Biochemist: Which feature of this target would you look at first: a tryptophan on an edge a binder can reach, with arginines beside it? The target is a succinylglutamate desuccinylase/aspartoacylase family protein from an unclassified Cetobacterium, perhaps only one domain of it. The binder is a 93-residue minibinder made of three helices. Structures and verdicts alike are computed, with each design judged by how its modelled interface scores, and nothing has been measured.
Target sequence: MGNEWNRIRAEKGGYVENKVQIMDKVKKGDILFVQYDAFGKKIKEYITDNDGVVASIKDYPYSEPGDSLGRVIYTNNK
Starting binder sequence: SEEEVANKILNAFLDALGVREEYKDDEKLRKVALEKYIKLEALFDKLDEVEEKKEKGELSEEEVKRRYEKLLKKVFKVLRELKKAIEEAKKNN

The predicted pose of the binder on its target:
């Protein structure tokens, strides 16, 4: 049972491709989201900093800086 | 329309859950998914409130961990219920 979590926020504006689904188990370093500019160029990859379970994913593929892209509940010991 | 917006949100949630097109229209699944989406959003709002109090120094580290653990247990319970509903929809397909 996890007692920590993290919210991944967009650092840039653009369209976001989800590389994971809600309930996916993820490992430290796994890519969760990839962000693209208006020309389709990859501009950012968002990773999980810890092992965990994906608990939420944004309900619209476009993001602005600061928007929540998703949440991971951590499942490892601190 | 409000119905069209609500359906778009629900469809996006089902996509995020990995529900394939052949079960997305299952009415029992859609009813459960909508109910659980609303519950999850309320739980995430409460987690956000705990985080805000933590940042303001209004809660001890121990109290933050206690509240996170309680809320995250409820999130996992909702996710298990969603997984069950998805599996039942697969059996009906």
């Amino acid at each position: 049972m996890g007692n920590e979590w993290n919210r991944i926020r967009a650092e840039k504006g653009g369209y976001v491709e989800n590389k994971v689904q809600i309930m996916d188990k993820v490992k430290k370093g796994d890519i969760l989201f990839v962000q693209y500019d208006a020309f389709g160029k990859k501009i950012k990859e968002y990773i999980t900093d810890n092992d965990g379970v994906v608990a939420s994913i944004k309900d619209y593929p476009y993001s602005e800086p600061g928007d929540s892209l998703g949440r991971v509940i951590y499942t490892n010991n601190k | 329309s409000e119905e069209e917006v609500a359906n778009k949100i629900l469809n996006a949630f089902l996509d995020a859950l990995g529900v394939r097109e052949e079960y997305k229209d299952d009415e029992k699944l859609r009813k459960v998914a909508l109910e659980k989406y609303i519950k999850l959003e309320a739980l995430f709002d409460k987690l956000d409130e705990v985080e805000e109090k933590k940042e303001k120094g209004e809660l001890s580290e121990e109290e933050v961990k206690r509240r996170y653990e309680k809320l995250l247990k409820k999130v996992f319970k909702v996710l298990r219920e969603l997984k069950k509903a998805i599996e039942e929809a697969k059996k009906n397909n």

Structural biologist: That tryptophan is the target's Trp5, with the target's Arg7 and Arg71 close by. In the starting model, binder helix 2 covers this area. Helix 1 lies along the target's Ile22, Ile57 and Asp59, and helix 3 runs over Met1, Met23, Val53 and Ile73.

Biochemist: Start with Leu17His + Asp48Pro. Binder Leu17, on helix 1, packs against the target's Ile22, while binder Asp48, on helix 2, forms salt bridges with the target's Arg7 and Arg71. What happens?

Structural biologist: The pair is strongly disfavored by the calculation, so the template stays as it is. Neither new residue is placed confidently. Proline lacks aspartate's charge and tends to break helices, which probably hurts, but the two changes can't be separated.

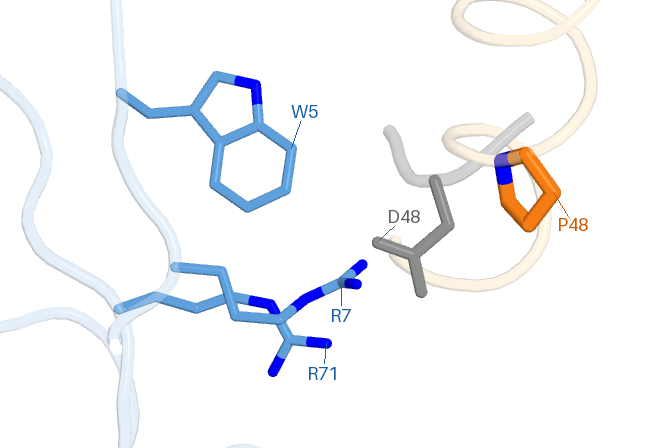
Asp48Pro laid onto the earlier design's pose, with the old side chain in gray, the new one in orange and the target's Trp5, Arg7 and Arg71 in blue. In every panel, a dashed line is a polar contact in that particular model; some don't hold up in repeat predictions, and the text doesn't count them.

Biochemist: Next is Leu47Phe, also on helix 2. The binder's Leu47 rests on the target's Trp5. Does an aromatic ring do better there?

Structural biologist: The calculation strongly disfavors it, and the template is kept. No reliable contacts can be read for Phe47. Since phenylalanine is also greasy, its extra bulk is the likelier problem.

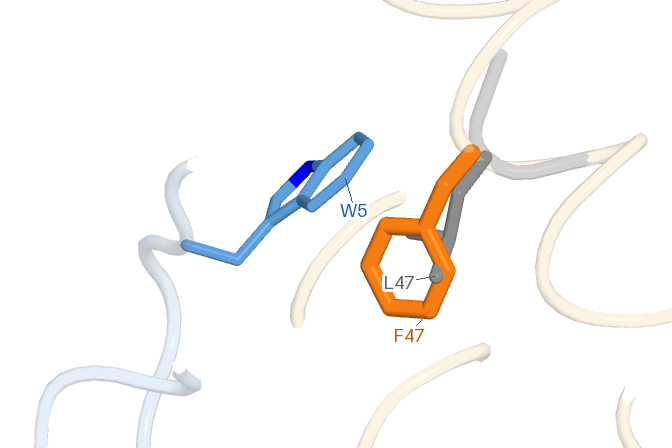
Leu47Phe laid onto the earlier design's pose, beside the target's Trp5.

Biochemist: Now Phe44Leu + Glu51Leu, both on helix 2. Binder Phe44 packs on the target's Ala55, Ser56 and Arg71; binder Glu51 only grazes Trp5 and Arg7.

Structural biologist: Strongly disfavored again, so the template doesn't move. Leu44 reaches the target's Trp5, Ala55 and Arg71 but loses Ser56, and Leu51 packs on Asn3 and Trp5. Binder Glu41 and Asp45 even gain salt bridges with Arg71. These contacts don't explain so poor a result, though losing the broad ring at 44 may contribute.

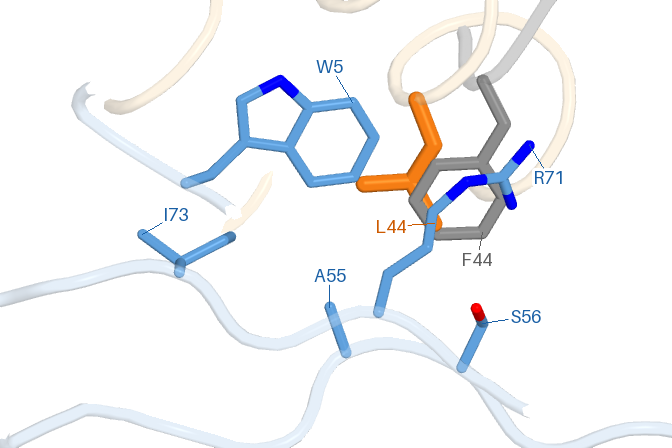
Phe44Leu, with the target's Trp5, Ala55, Ser56, Arg71 and Ile73.

Biochemist: Consider Ala16Glu + Glu51Ser. Ala16, on binder helix 1, makes a backbone-to-backbone hydrogen bond with the target's Ile22 and packs on Ile22 and Ile57. Glu51 is the same grazing residue as before.

Structural biologist: This design is strongly disfavored by the calculation, and the template carries on unchanged. Neither replacement has a trustworthy position. A negative charge at 16 would sit near the target's Asp59, also negative, so repulsion is a plausible cause, but the serine change is mixed in.

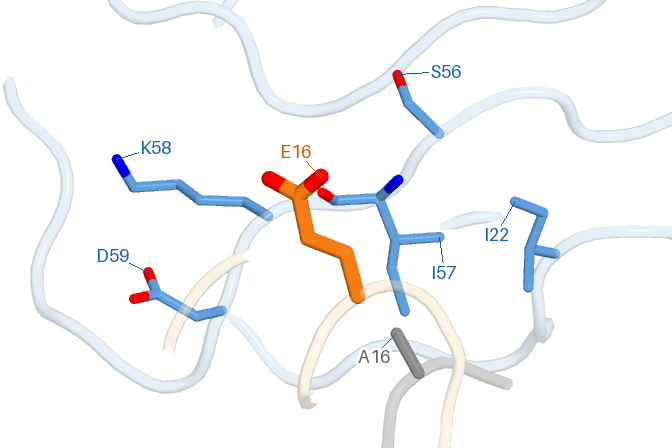
Ala16Glu, with the target's Ile22, Ser56, Ile57, Lys58 and Asp59.

Biochemist: On helix 3, take Leu79Lys. Binder Leu79 packs on the target's Met23.

Structural biologist: The calculation disfavors lysine strongly, leaving the template in place. The model gives no dependable contacts for Lys79. The likely reason is that a charged side chain is a poor partner for greasy Met23.

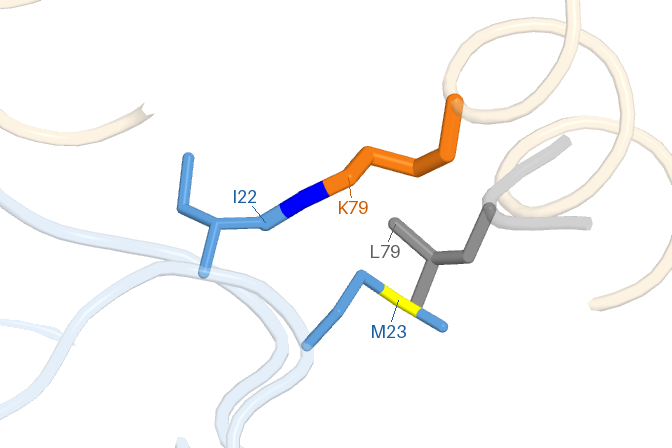
Leu79Lys, with the target's Ile22 and Met23.

Biochemist: What about Gly18Ala? Binder Gly18 sits in the loop after helix 1 and makes only marginal contact with the target's Gln21.

Structural biologist: Small as it is, the change is strongly disfavored, and the template remains. Ala18 isn't confidently placed, and so slight a contact can't account for the drop. Perhaps the loop needs glycine's backbone freedom, which alanine restricts.

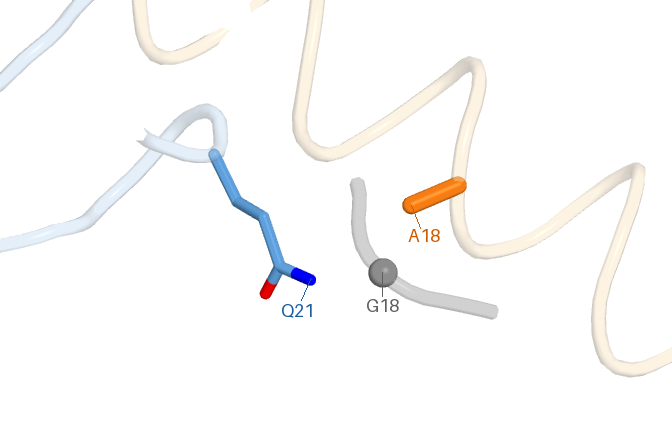
Gly18Ala laid onto the earlier design's pose, near the target's Gln21.

Biochemist: Back to helix 1 for Ala16Arg. To recap, binder Ala16 has its backbone hydrogen bond with the target's Ile22 and packs on Ile22 and Ile57.

Structural biologist: This one is favored by the calculation and becomes the new template. The contacts with Ile22 and Ile57 persist, while the arginine side chain also packs on the target's Asp59 and hydrogen-bonds to the backbone of Lys58 and Asp59. A long, positive side chain probably suits this spot because Asp59 is negative.

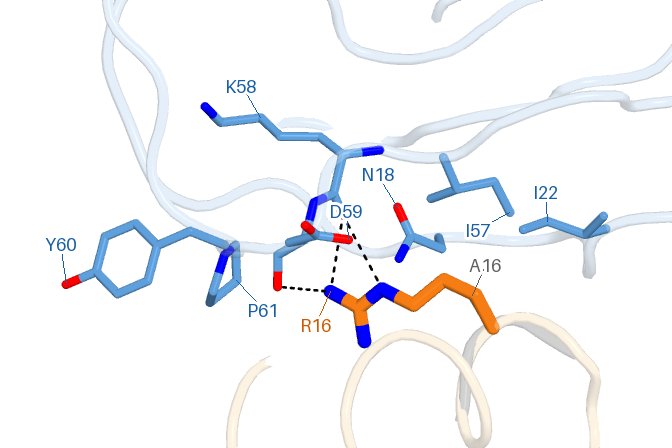
Ala16Arg, with the target's Asn18, Ile22, Ile57, Lys58, Asp59, Tyr60 and Pro61.

Biochemist: From that template, try Arg16Leu + Phe76Glu. Arg16 makes the contacts you just described. Binder Phe76, on helix 3, packs on the target's Met1, Val53 and Ile73.

Structural biologist: Together they are strongly disfavored by the calculation, so the Arg16 template stands. Neither new side chain settles into a confident position. Leucine gives up the positive charge near Asp59, and glutamate puts a negative one among greasy residues; either could be to blame.

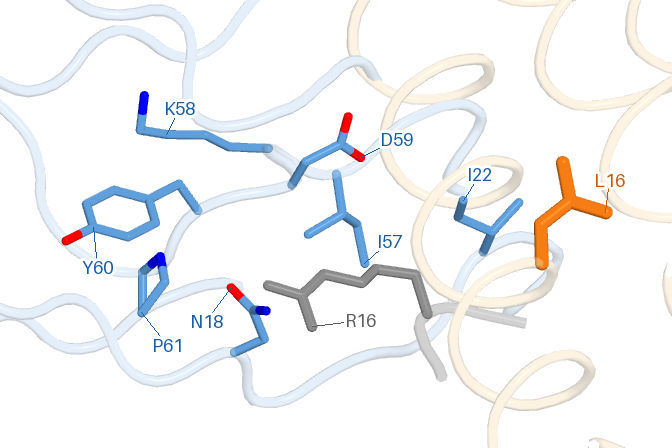
Arg16Leu laid onto the earlier design's pose, with the target's Asn18, Ile22, Ile57, Lys58, Asp59, Tyr60 and Pro61.

Biochemist: Then Asp48Trp + Lys65Glu. Binder Asp48 bridges the target's Arg7 and Arg71, and binder Lys65, on helix 3, just brushes Asn3.

Structural biologist: The outcome is strongly disfavored, with no change of template. The new residues' contacts are too uncertain to read. Tryptophan can't replace aspartate's charge opposite two arginines, which is a reasonable explanation, though Lys65Glu may share the blame.

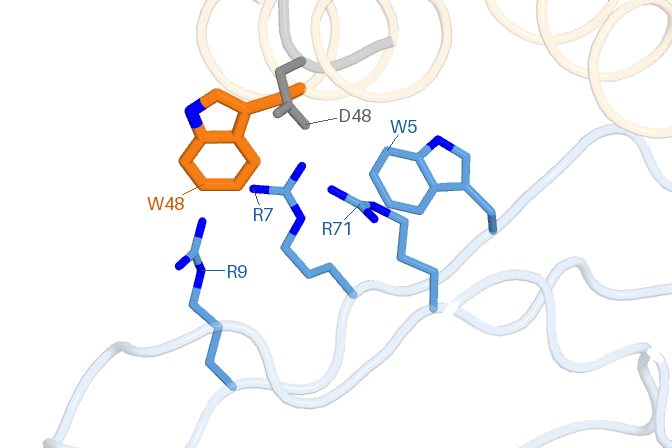
Asp48Trp, with the target's Trp5, Arg7, Arg9 and Arg71.

Biochemist: Leu72Tyr is next on helix 3. Binder Leu72 packs on the target's Asn3, Glu4, Trp5 and Ile73.

Structural biologist: Despite some attractive new contacts, it is strongly disfavored by the calculation, and the template holds. Tyr72 hydrogen-bonds to the backbone of the target's Glu4 and Trp5 and keeps packing on Glu4, Trp5 and Ile73, but it loses Asn3. The added bulk may cost more than the hydrogen bonds return.

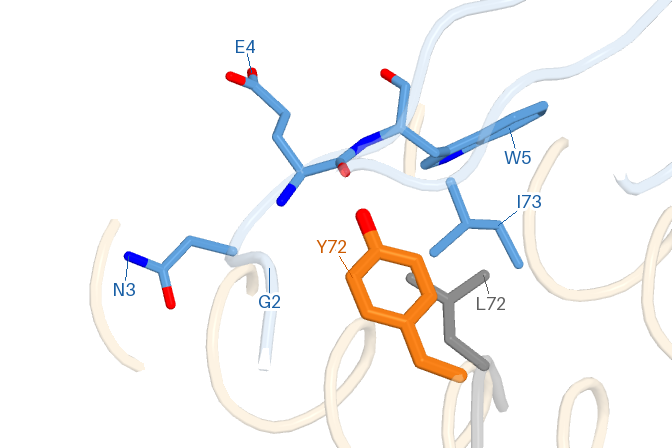
Leu72Tyr, with the target's Gly2, Asn3, Glu4, Trp5 and Ile73.

Biochemist: Now Ala12Met + Phe44Val. In this template, binder Ala12 on helix 1 hardly meets the target's Asp59, while binder Phe44 covers Ala55, Ser56 and Arg71.

Structural biologist: The calculation comes down strongly against the pair, and the template is retained. Met12 now packs on Asp59, but Arg16 loses its own packing there. Val44 keeps only Arg71. Valine is probably too small to cover what phenylalanine covers, though the methionine's share is unknown.

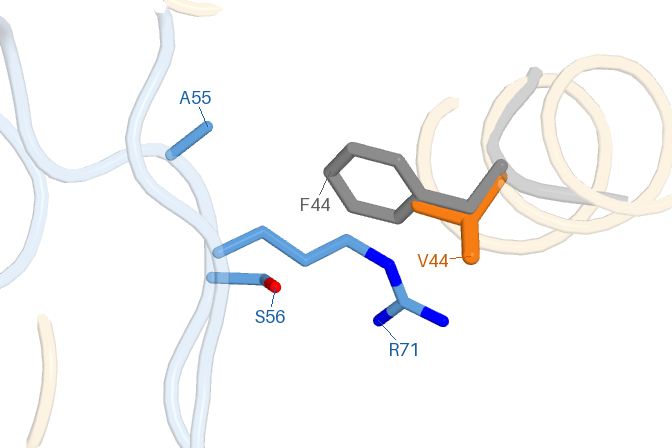
Phe44Val, with the target's Ala55, Ser56 and Arg71.

Biochemist: Leu10Val, on helix 1, is different: binder Leu10 has no steady contact with the target.

Structural biologist: It is neither favored nor disfavored by the calculation, so the template isn't replaced. Val10 has no steady contact either, which fits a position away from the interface.

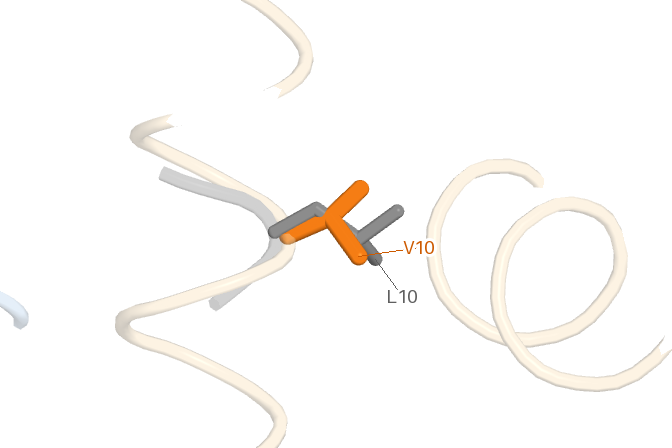
Leu10Val, with no target residue close enough to be drawn.

Biochemist: Take Phe76Ile alone. Binder Phe76 packs on the target's Met1, Val53 and Ile73.

Structural biologist: The calculation sees practically no difference, and the template keeps Phe76. Ile76 holds Met1 and Ile73 but gives up Val53, while binder Leu79 picks up Ala55. Both side chains are greasy, which may be what counts here.

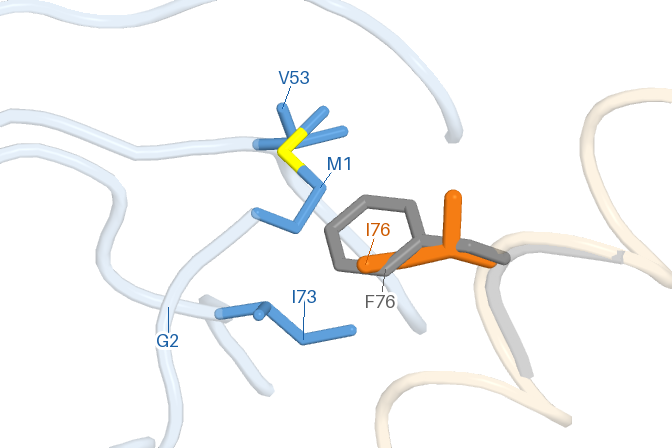
Phe76Ile, with the target's Met1, Gly2, Val53 and Ile73.

Biochemist: Phe44Arg puts a single change at the helix 2 position that packs on the target's Ala55, Ser56 and Arg71.

Structural biologist: Strongly disfavored by the calculation; the template stays put. Arg44 has no confident placement. It swaps a ring for a positive charge beside the target's Arg71, so repulsion is likely.

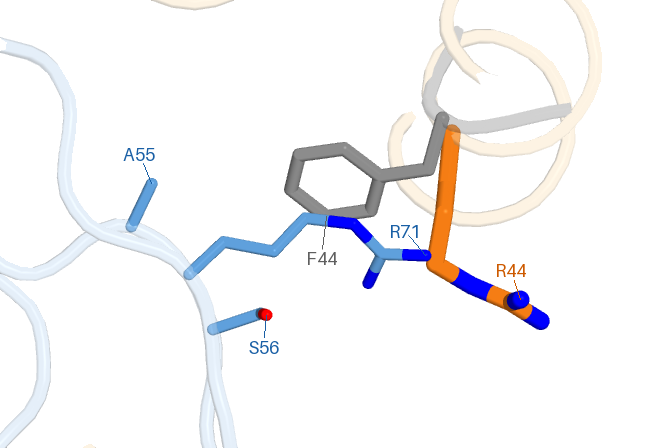
Phe44Arg laid onto the earlier design's pose, with the target's Ala55, Ser56 and Arg71.

Biochemist: And Leu47Arg, where binder Leu47 packs on the target's Trp5?

Structural biologist: This too is strongly disfavored, and the template is unaltered. No firm contacts emerge for Arg47. Like phenylalanine, arginine is bulkier than leucine, and it also brings positive charge close to the target's Arg7 and Arg71.

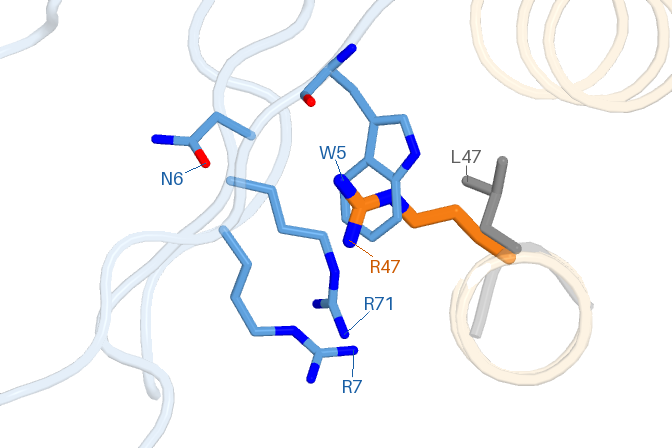
Leu47Arg laid onto the earlier design's pose, with the target's Trp5, Asn6, Arg7 and Arg71.

Biochemist: On helix 3, consider Val75Ile + Leu79Phe. Binder Val75 packs on the target's Ile73, and binder Leu79 on Met23.

Structural biologist: The pair is favored by the calculation and becomes the template. Ile75 stays on Ile73, while Phe79 spreads over the target's Ile22, Met23, Val53 and Ala55. Elsewhere, binder Glu51 now packs on Trp5 and forms a salt bridge with Arg7. Arg16 trades its hydrogen bond to the Lys58 backbone for one to Ile57's, and Leu72 lets go of Trp5. The larger greasy surface at 79 probably helps, but the two changes aren't tested apart.

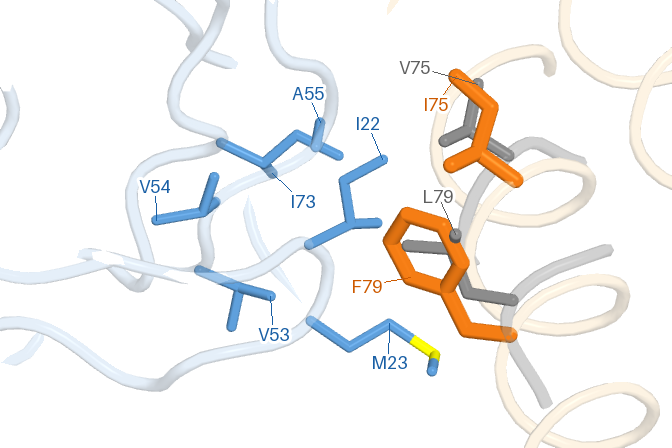
Leu79Phe + Val75Ile, with the target's Ile22, Met23, Val53, Val54, Ala55 and Ile73.

Biochemist: With that template, try Leu72Ile. Binder Leu72 now packs on the target's Asn3 and Ile73.

Structural biologist: Isoleucine is favored by the calculation, so the template takes it up. Ile72 keeps Asn3 and Ile73 and adds Met1 and Gly2, and binder Lys65 packs on Asn3. Isoleucine is as greasy as leucine and no larger, so its different shape may simply fit better.

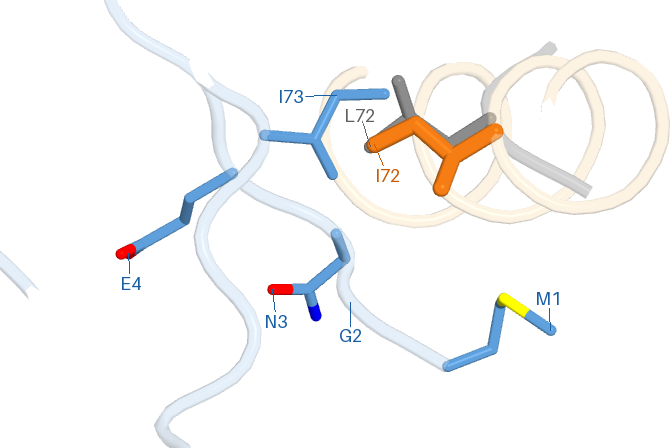
Leu72Ile, with the target's Met1, Gly2, Asn3, Glu4 and Ile73.

Biochemist: Further along helix 3 is Leu82Glu. Binder Leu82 packs on the target's Met23.

Structural biologist: The calculation strongly disfavors it, and the template is kept. Glu82 barely reaches Met23. Binder Phe13 also loses Ile22, and Lys65 and Tyr68 lose Asn3. A charged group is probably a poor match for Met23.

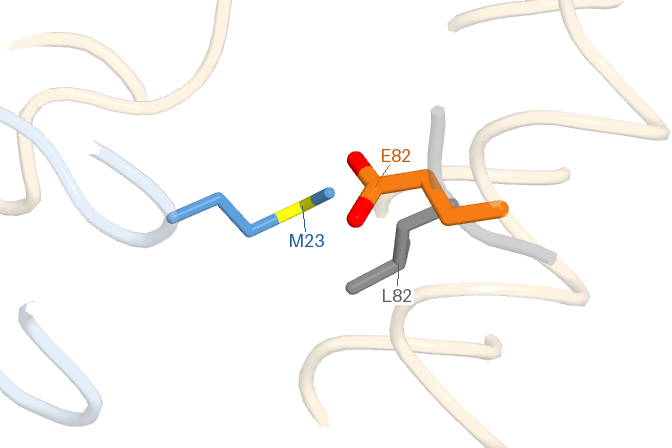
Leu82Glu, with the target's Met23.

Biochemist: So which design stands at the end?

Structural biologist: The one carrying Ala16Arg, Leu72Ile, Val75Ile and Leu79Phe. It is strongly favored over the starting design, and its modelled interface is confident, though real binding remains unknown.
Final binder sequence: SEEEVANKILNAFLDRLGVREEYKDDEKLRKVALEKYIKLEALFDKLDEVEEKKEKGELSEEEVKRRYEKLIKKIFKVFRELKKAIEEAKKNN

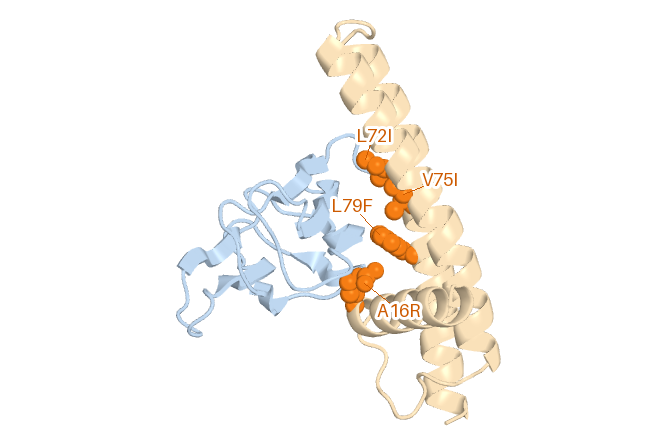
The whole final complex, with the target in pale blue, the binder in pale orange and the side chains that differ from the start as orange spheres.

Biochemist: What, then, does this target want from a binder?

Structural biologist: On helix 2, the predictions favor phenylalanine at 44 over Ala55, Ser56 and Arg71, and leucine at 47 on Trp5, where both bulkier replacements fail. Aspartate at 48 suits the target's Arg7 and Arg71, although its replacements were only tried alongside other changes. On helix 1, arginine at 16 is favored over alanine near Asp59; glutamate and leucine did poorly there, but in company.

On helix 3, the target's greasy patch calls for greasy side chains: isoleucine at 72, phenylalanine at 79, probably with isoleucine at 75, and leucine at 82. Position 76 accepts phenylalanine or isoleucine. Avoid lysine at 79, glutamate at 82 and tyrosine at 72, whose extra hydrogen bonds don't rescue it. Keep glycine at 18, even though its contacts don't say why. Position 10, away from the interface, matters little to the prediction.